Q: A tryptophan stands out in this site on the target, a lysozyme inhibitor LprI family protein from Devosia sp. The binder is an 86-residue miniprotein.

Target sequence: MKFLLAAALTFACFATAMAQEPSYTSDDEMALQQCIEAVNDTNNSKEPTDTASMHDCIGAASGLCQDVPGGDSTQGMTACNQREQAWWDQYLNSNYADLQASLEPAVFDSLKTAQRAWLKFRDADCAFADALWQGGTIRSVMASACMMNATATRAVELANTLNETSH

Starting binder: QLVKKKFSEEKLDVLHELLEFVFGKLNPEVFKKFEEFLEKLKEGTATEKDLEEFKKEFEKEHKKAKEKGFKLYPKYMATIYNMMFR

This is the structural model for those sequences.
Amino acid sequence: MKFLLAAALTFACFATAMAQEPSYTSDDEMALQQCIEAVNDTNNSKEPTDTASMHDCIGAASGLCQDVPGGDSTQGMTACNQREQAWWDQYLNSNYADLQASLEPAVFDSLKTAQRAWLKFRDADCAFADALWQGGTIRSVMASACMMNATATRAVELANTLNETSH
Amino acid sequence: QLVKKKFSEEKLDVLHELLEFVFGKLNPEVFKKFEEFLEKLKEGTATEKDLEEFKKEFEKEHKKAKEKGFKLYPKYMATIYNMMFR
């Protein structure tokens, strides 16, 4: 009984700490938000086609992060990719929640199924990228880049879906 | 004008390994151009014109890969782009 309570408290404290503090900085967020807003402004000024893509914003935070002292070491580049991934993950979840609020329940259930499959695919595909580069010093950079790019690409897809279905 | 953006030796080593992986056998002449540019960056002699020329050549090769349907190379091209130009 005493041993089980200690384990439960440790798990709860660890989970709560991870949920409350984003790993990305306000500078990371500003870089990505400003890029996305510029894309949206460009697209809103032109009819009838989109001429800019949020895909062009992928790397905006990690690029600036790498320019800070220590950011362009192997460990630094890995951390920069993980920070940007965390922001895209938050952006993905925000758009997913908005889609849940705006789609009919049966339509959202289809998205939920797709999102669960995408998560499994992302983790497997990036595990392949990690294995491909095993034994090399760039392994962590390549694995973190895979996770960042995959998460960002999906976040953009959901954001575009939300935009198209909100009219 | 010399390139303002700084690249650590570790970052240049990552870029070299990636560019060799993507282009080393597929387009050795293009890889040689990219390798020469990375060497200028290591030496501190790369100019903004050198960077602009690299970017144009890289974007040309990105377009070729897309037109040929090379599925493996597009994600590495994005990673290289982000490391070089972001």

How do they meet?

A: The structures and binding effects here are all computed, not measured. The binder's first and fourth helices cover that tryptophan, target W133, and nearby I138 and M142. Its N-terminal stretch meets target D67 and D72, and its last residue reaches a target loop. Each round is compared with the reference, the best design so far, initially the starting binder.

Q: What does the binder mutation E10D do to predicted affinity?

A: Nothing meaningful. The shorter acid in the first helix still rests against target S73 and hydrogen-bonds to the side chain and backbone of T74. Elsewhere, binder F21 gains target L132, while binder E17 loses W133. The reference stays.

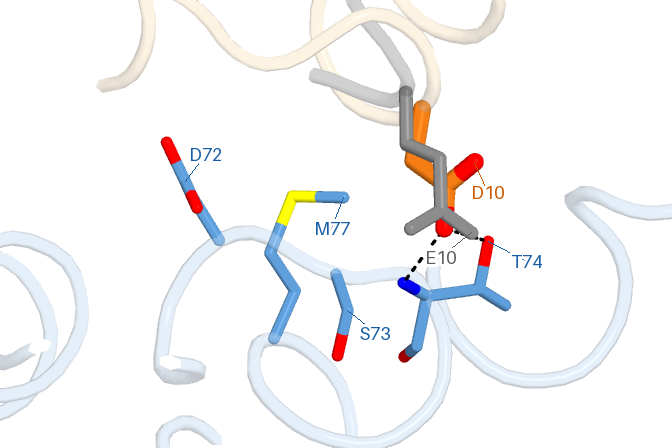
E10D (old side chain gray, new orange) with target D72, S73, T74 and M77 (blue). Only one of the repeated predictions is pictured each time, with dashes for its possible hydrogen bonds; the description keeps to bonds found in a majority of the models.

Q: Do S8K and K11R together give better predicted affinity than the reference?

A: No, far poorer. In the reference, loop residue S8 hydrogen-bonds to target D72, while K11 hydrogen-bonds to target Q66 and lies against D72 and M77. The variant cannot be placed reliably. Bulkier side chains may crowd this spot, but neither mutation is isolated.

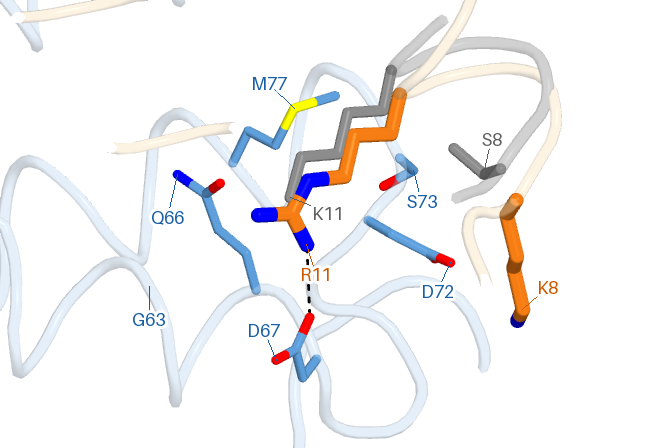
S8K and K11R near target Q66, D67, D72 and M77.

Q: In the predictions, does E17I help or hurt?

A: Neither. Isoleucine touches target W133 and I138 just as glutamate does, suggesting that this first-helix position needs no charge. It is not kept.

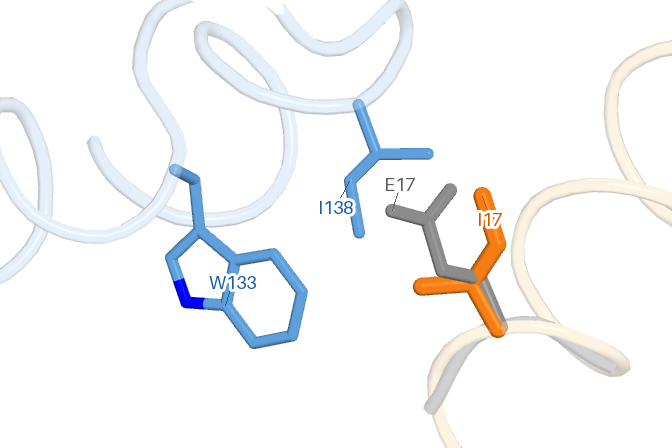
E17I beside target W133 and I138.

Q: Would T79A with R86Q be expected to raise or lower binding?

A: Lower it, most likely. Terminal R86 hydrogen-bonds to the backbone of target D56 and I58, whereas the shorter glutamine only grazes that region. In the fourth helix, both T79 and alanine merely brush target A145. The lost bonds are the likelier cause, though the mutations come together.

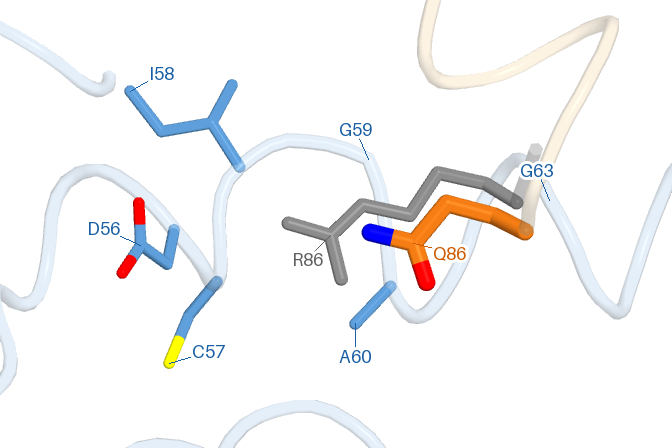
R86Q near target D56, I58 and G59.

Q: What do K5E and E17D do to modelled affinity?

A: They lower it, and the binder's position becomes uncertain. Loop residue K5 forms a salt bridge with target D67, which glutamate could repel. Aspartate at 17 might also fall short of target W133 and I138. Either could contribute.

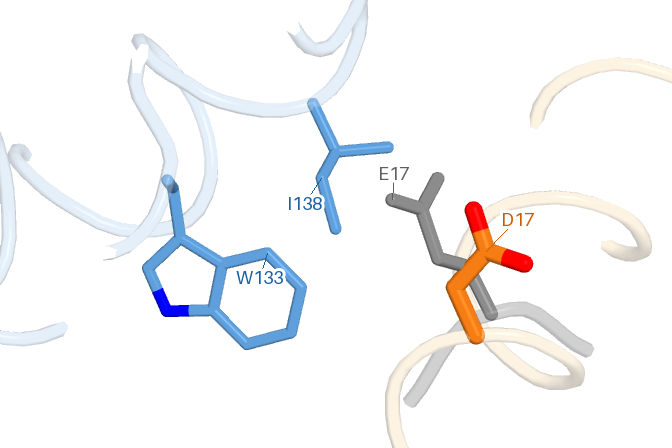
E17D beside target W133 and I138.

Q: Is predicted affinity better with K11Y and N82Y?

A: No, far poorer, with no dependable binding arrangement. Tyrosine replaces the lysine that bonds to target Q66, and also a fourth-helix asparagine that skims target I58, G59, M148 and N149. Either ring may be too large for its place.

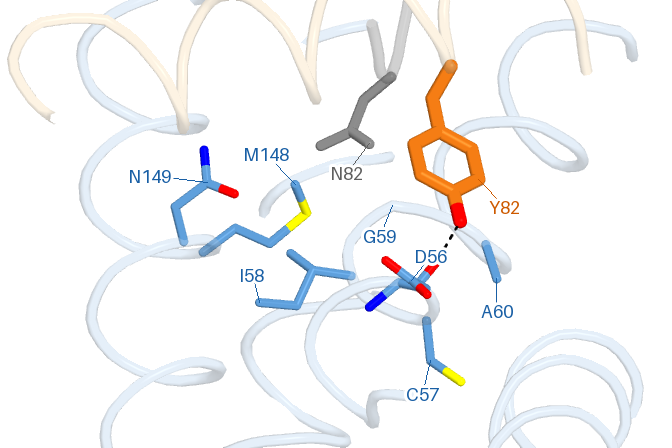
N82Y near target I58, G59, M148 and N149.

Q: Does R86L help or hurt?

A: It hurts predicted binding and leaves the docking unsettled. Leucine's side chain cannot donate arginine's hydrogen bonds to the backbone of target D56 and I58. Together with the glutamine variant, this suggests that a long donor suits the position.

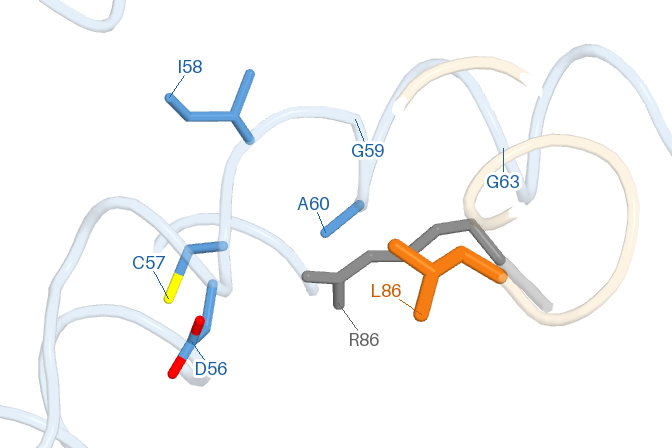
R86L near target D56, I58 and G59.

Q: Should K5H with K11N raise or lower expected binding?

A: Lower it sharply, and no trustworthy complex emerges. Both replacements are shorter than lysine and largely uncharged, so they may forfeit the salt bridge to target D67 and the contacts with Q66, D72 and M77. Their effects cannot be separated.

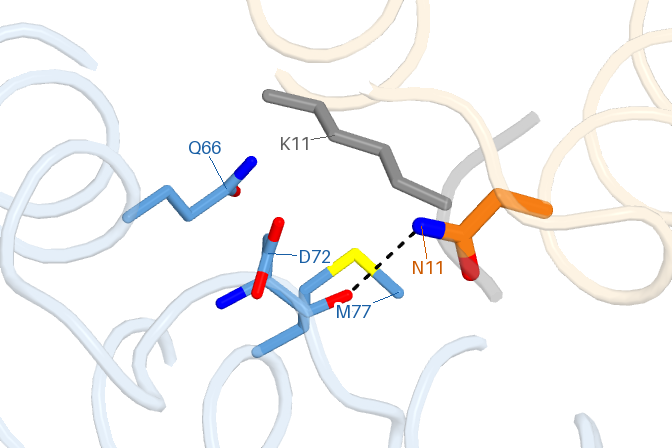
K11N near target Q66, D72 and M77.

Q: What do K6H and E10Q do to computed affinity?

A: It holds steady. Glutamine keeps the hydrogen bonds to target T74, so position 10 seems to need polarity more than charge. In the loop, histidine hydrogen-bonds to target D72, which K6 hardly reaches, without a net gain. The starting binder remains the reference.

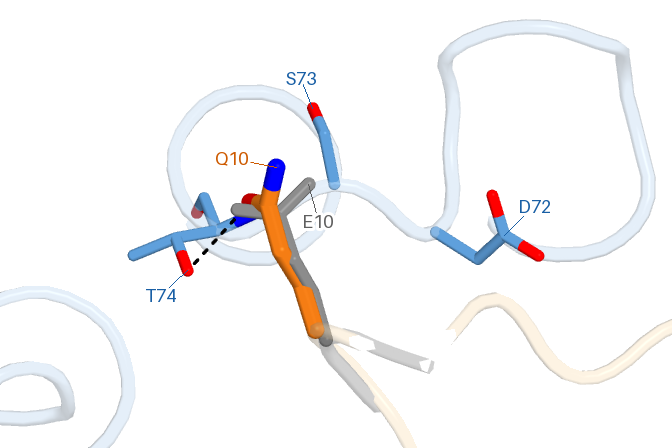
E10Q beside target D72, S73 and T74.

Q: Does K75E give better predicted affinity than the reference?

A: Yes, better. K75, in the fourth helix, only brushes target D125, and glutamate makes no lasting target contact, so the contacts do not explain the gain. K75E is carried into the new reference.

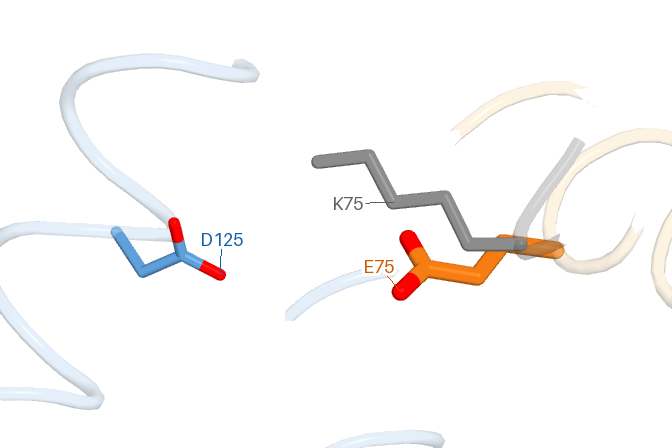
K75E near target D125.

Q: Do L15I and L18I help or hurt?

A: They help predicted binding greatly. In the first helix, position 15 has no stable target contact before or after. L18 touches target W133 and M142, while I18 keeps only M142. Binder K11 now nestles against target Q66, and binder M83 against target M77. The branched isoleucines may adjust how the helices sit, though neither can be credited alone. Both join the reference.

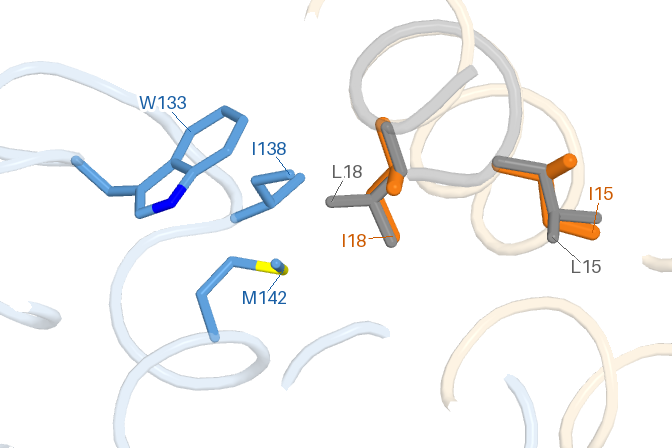
L15I and L18I with target W133, I138 and M142.

Q: Would V14I with Y76L likely raise or lower binding?

A: Lower it, by a large predicted margin. V14 touches target M77 and I138, and isoleucine trades M77 for V141. Leucine at 76 still meets target W133 and M142, but lacks the hydrogen bond that tyrosine makes to W133 in this reference. Binder E10 also loses its bond to the T74 backbone, and K11 its contact with Q66. New contacts with target W133 and L132 apparently fail to compensate, and either mutation could be responsible.

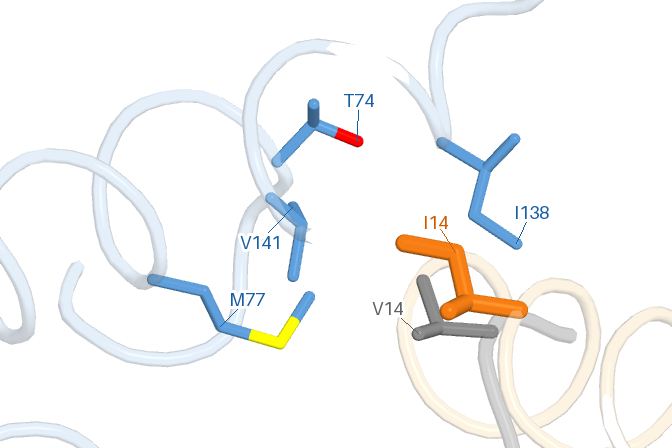
V14I among target T74, M77, I138 and V141.

Q: What does K11E do to predicted affinity?

A: It lowers it steeply. Lysine lies along target Q66 and M77. Glutamate keeps M77 but brings negative charge close to target D67 and D72, and binder M83 loses M77. Repulsion is plausible, although the earlier arginine variant hints that shape may matter too.

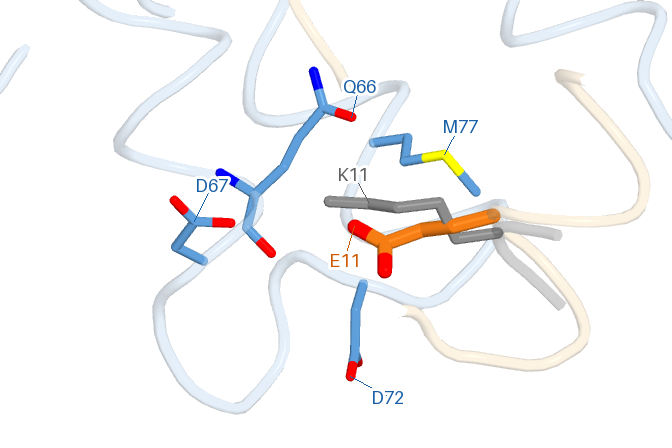
K11E near target Q66, D67, D72 and M77.

Q: Do E17Q and V22I improve on the reference's modelled affinity?

A: No, it is about equal. Glutamine keeps glutamate's contact with target I138 and adds a hydrogen bond to T137. Position 22, in the first helix, makes no persistent target contact either way. Neither is kept.

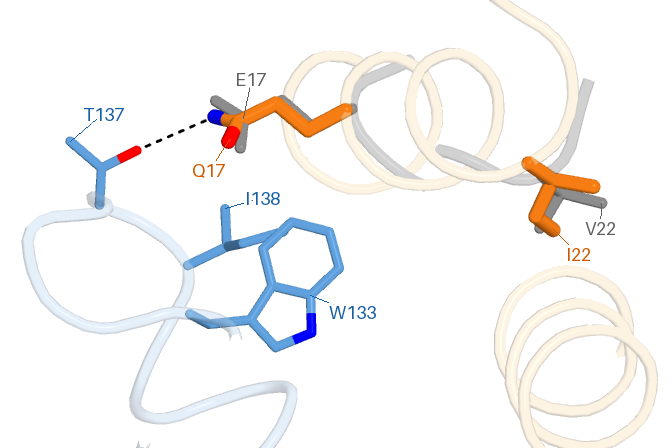
E17Q and V22I with target W133, T137 and I138.

Q: Does I18K help or hurt?

A: It hurts predicted binding badly, and the binder's placement becomes unreliable. I18 sits against target M142, as leucine does in the starting binder. Burying a charge against that nonpolar surface is probably costly.

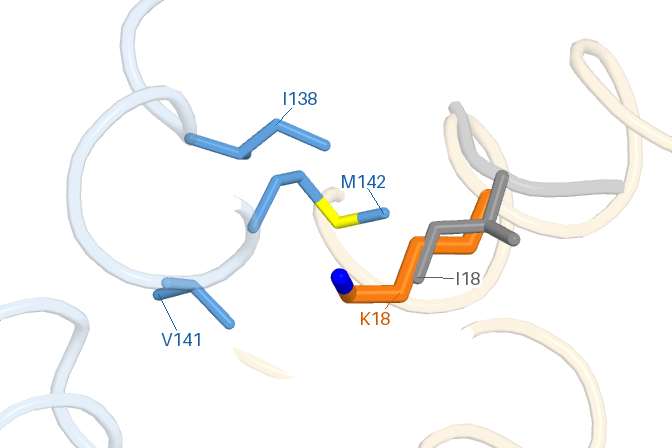
I18K, laid onto the reference's pose, near target I138, V141 and M142.

Q: Would E17Q alone be expected to raise or lower binding?

A: Neither; it likely leaves binding unchanged. Contact with target I138 persists and the hydrogen bond to T137 appears again, perhaps merely replacing a bond to water. The reference stays.

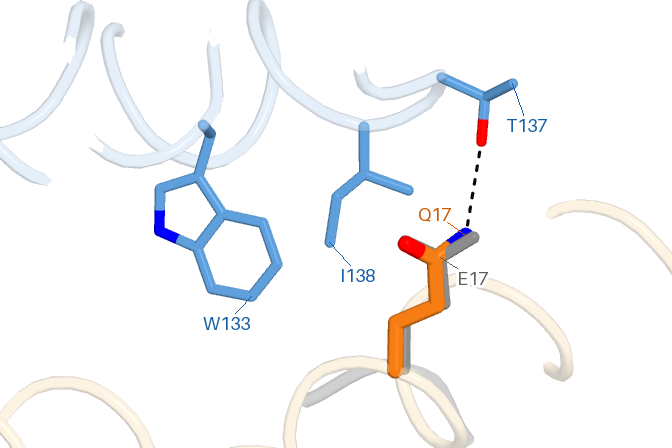
E17Q beside target W133, T137 and I138.

Q: Which design comes out best?

A: The one carrying K75E, L15I and L18I, predicted to bind far better than the starting binder, with a confidently modelled interface.

Final binder: QLVKKKFSEEKLDVIHEILEFVFGKLNPEVFKKFEEFLEKLKEGTATEKDLEEFKKEFEKEHKKAKEKGFKLYPEYMATIYNMMFR

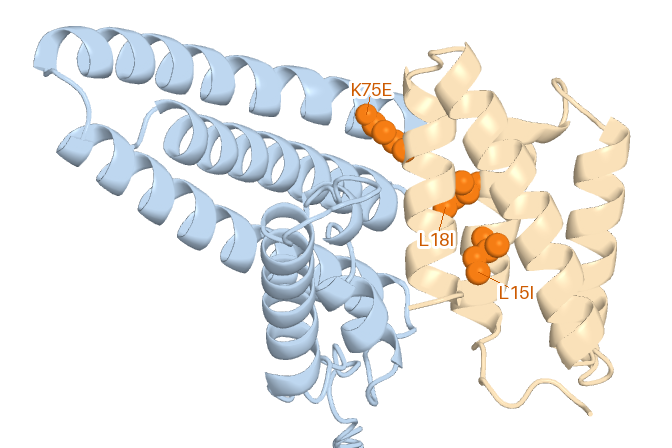
The final complex, with the target pale blue, the binder pale orange and side chains that differ from the start as orange spheres.

Q: What does this target want from a binder?

A: The predictions favor nonpolar cover for target M77, L132, W133, I138 and M142, supplied by binder V14, I18, F21, Y76 and M83, with Y76 also hydrogen-bonding to W133. Around that core, they favor lysines at binder positions 5 and 11 near target D67 and Q66, a small polar S8 against D72, a hydrogen-bonding residue at 10 for T74, and arginine at 86 for the backbone of D56 and I58. The cases for K5, S8, V14 and Y76 rest on paired mutations, and those for F21 and M83 on contacts alone.

Position 17 tolerates glutamate, glutamine or isoleucine. E75 and the I15 and I18 pair are favored for reasons the contacts leave unclear. The predictions argue against an acid at 11, lysine at 18 and replacing R86 with a shorter, neutral side chain, and they suggest that an extra hydrogen bond need not strengthen binding.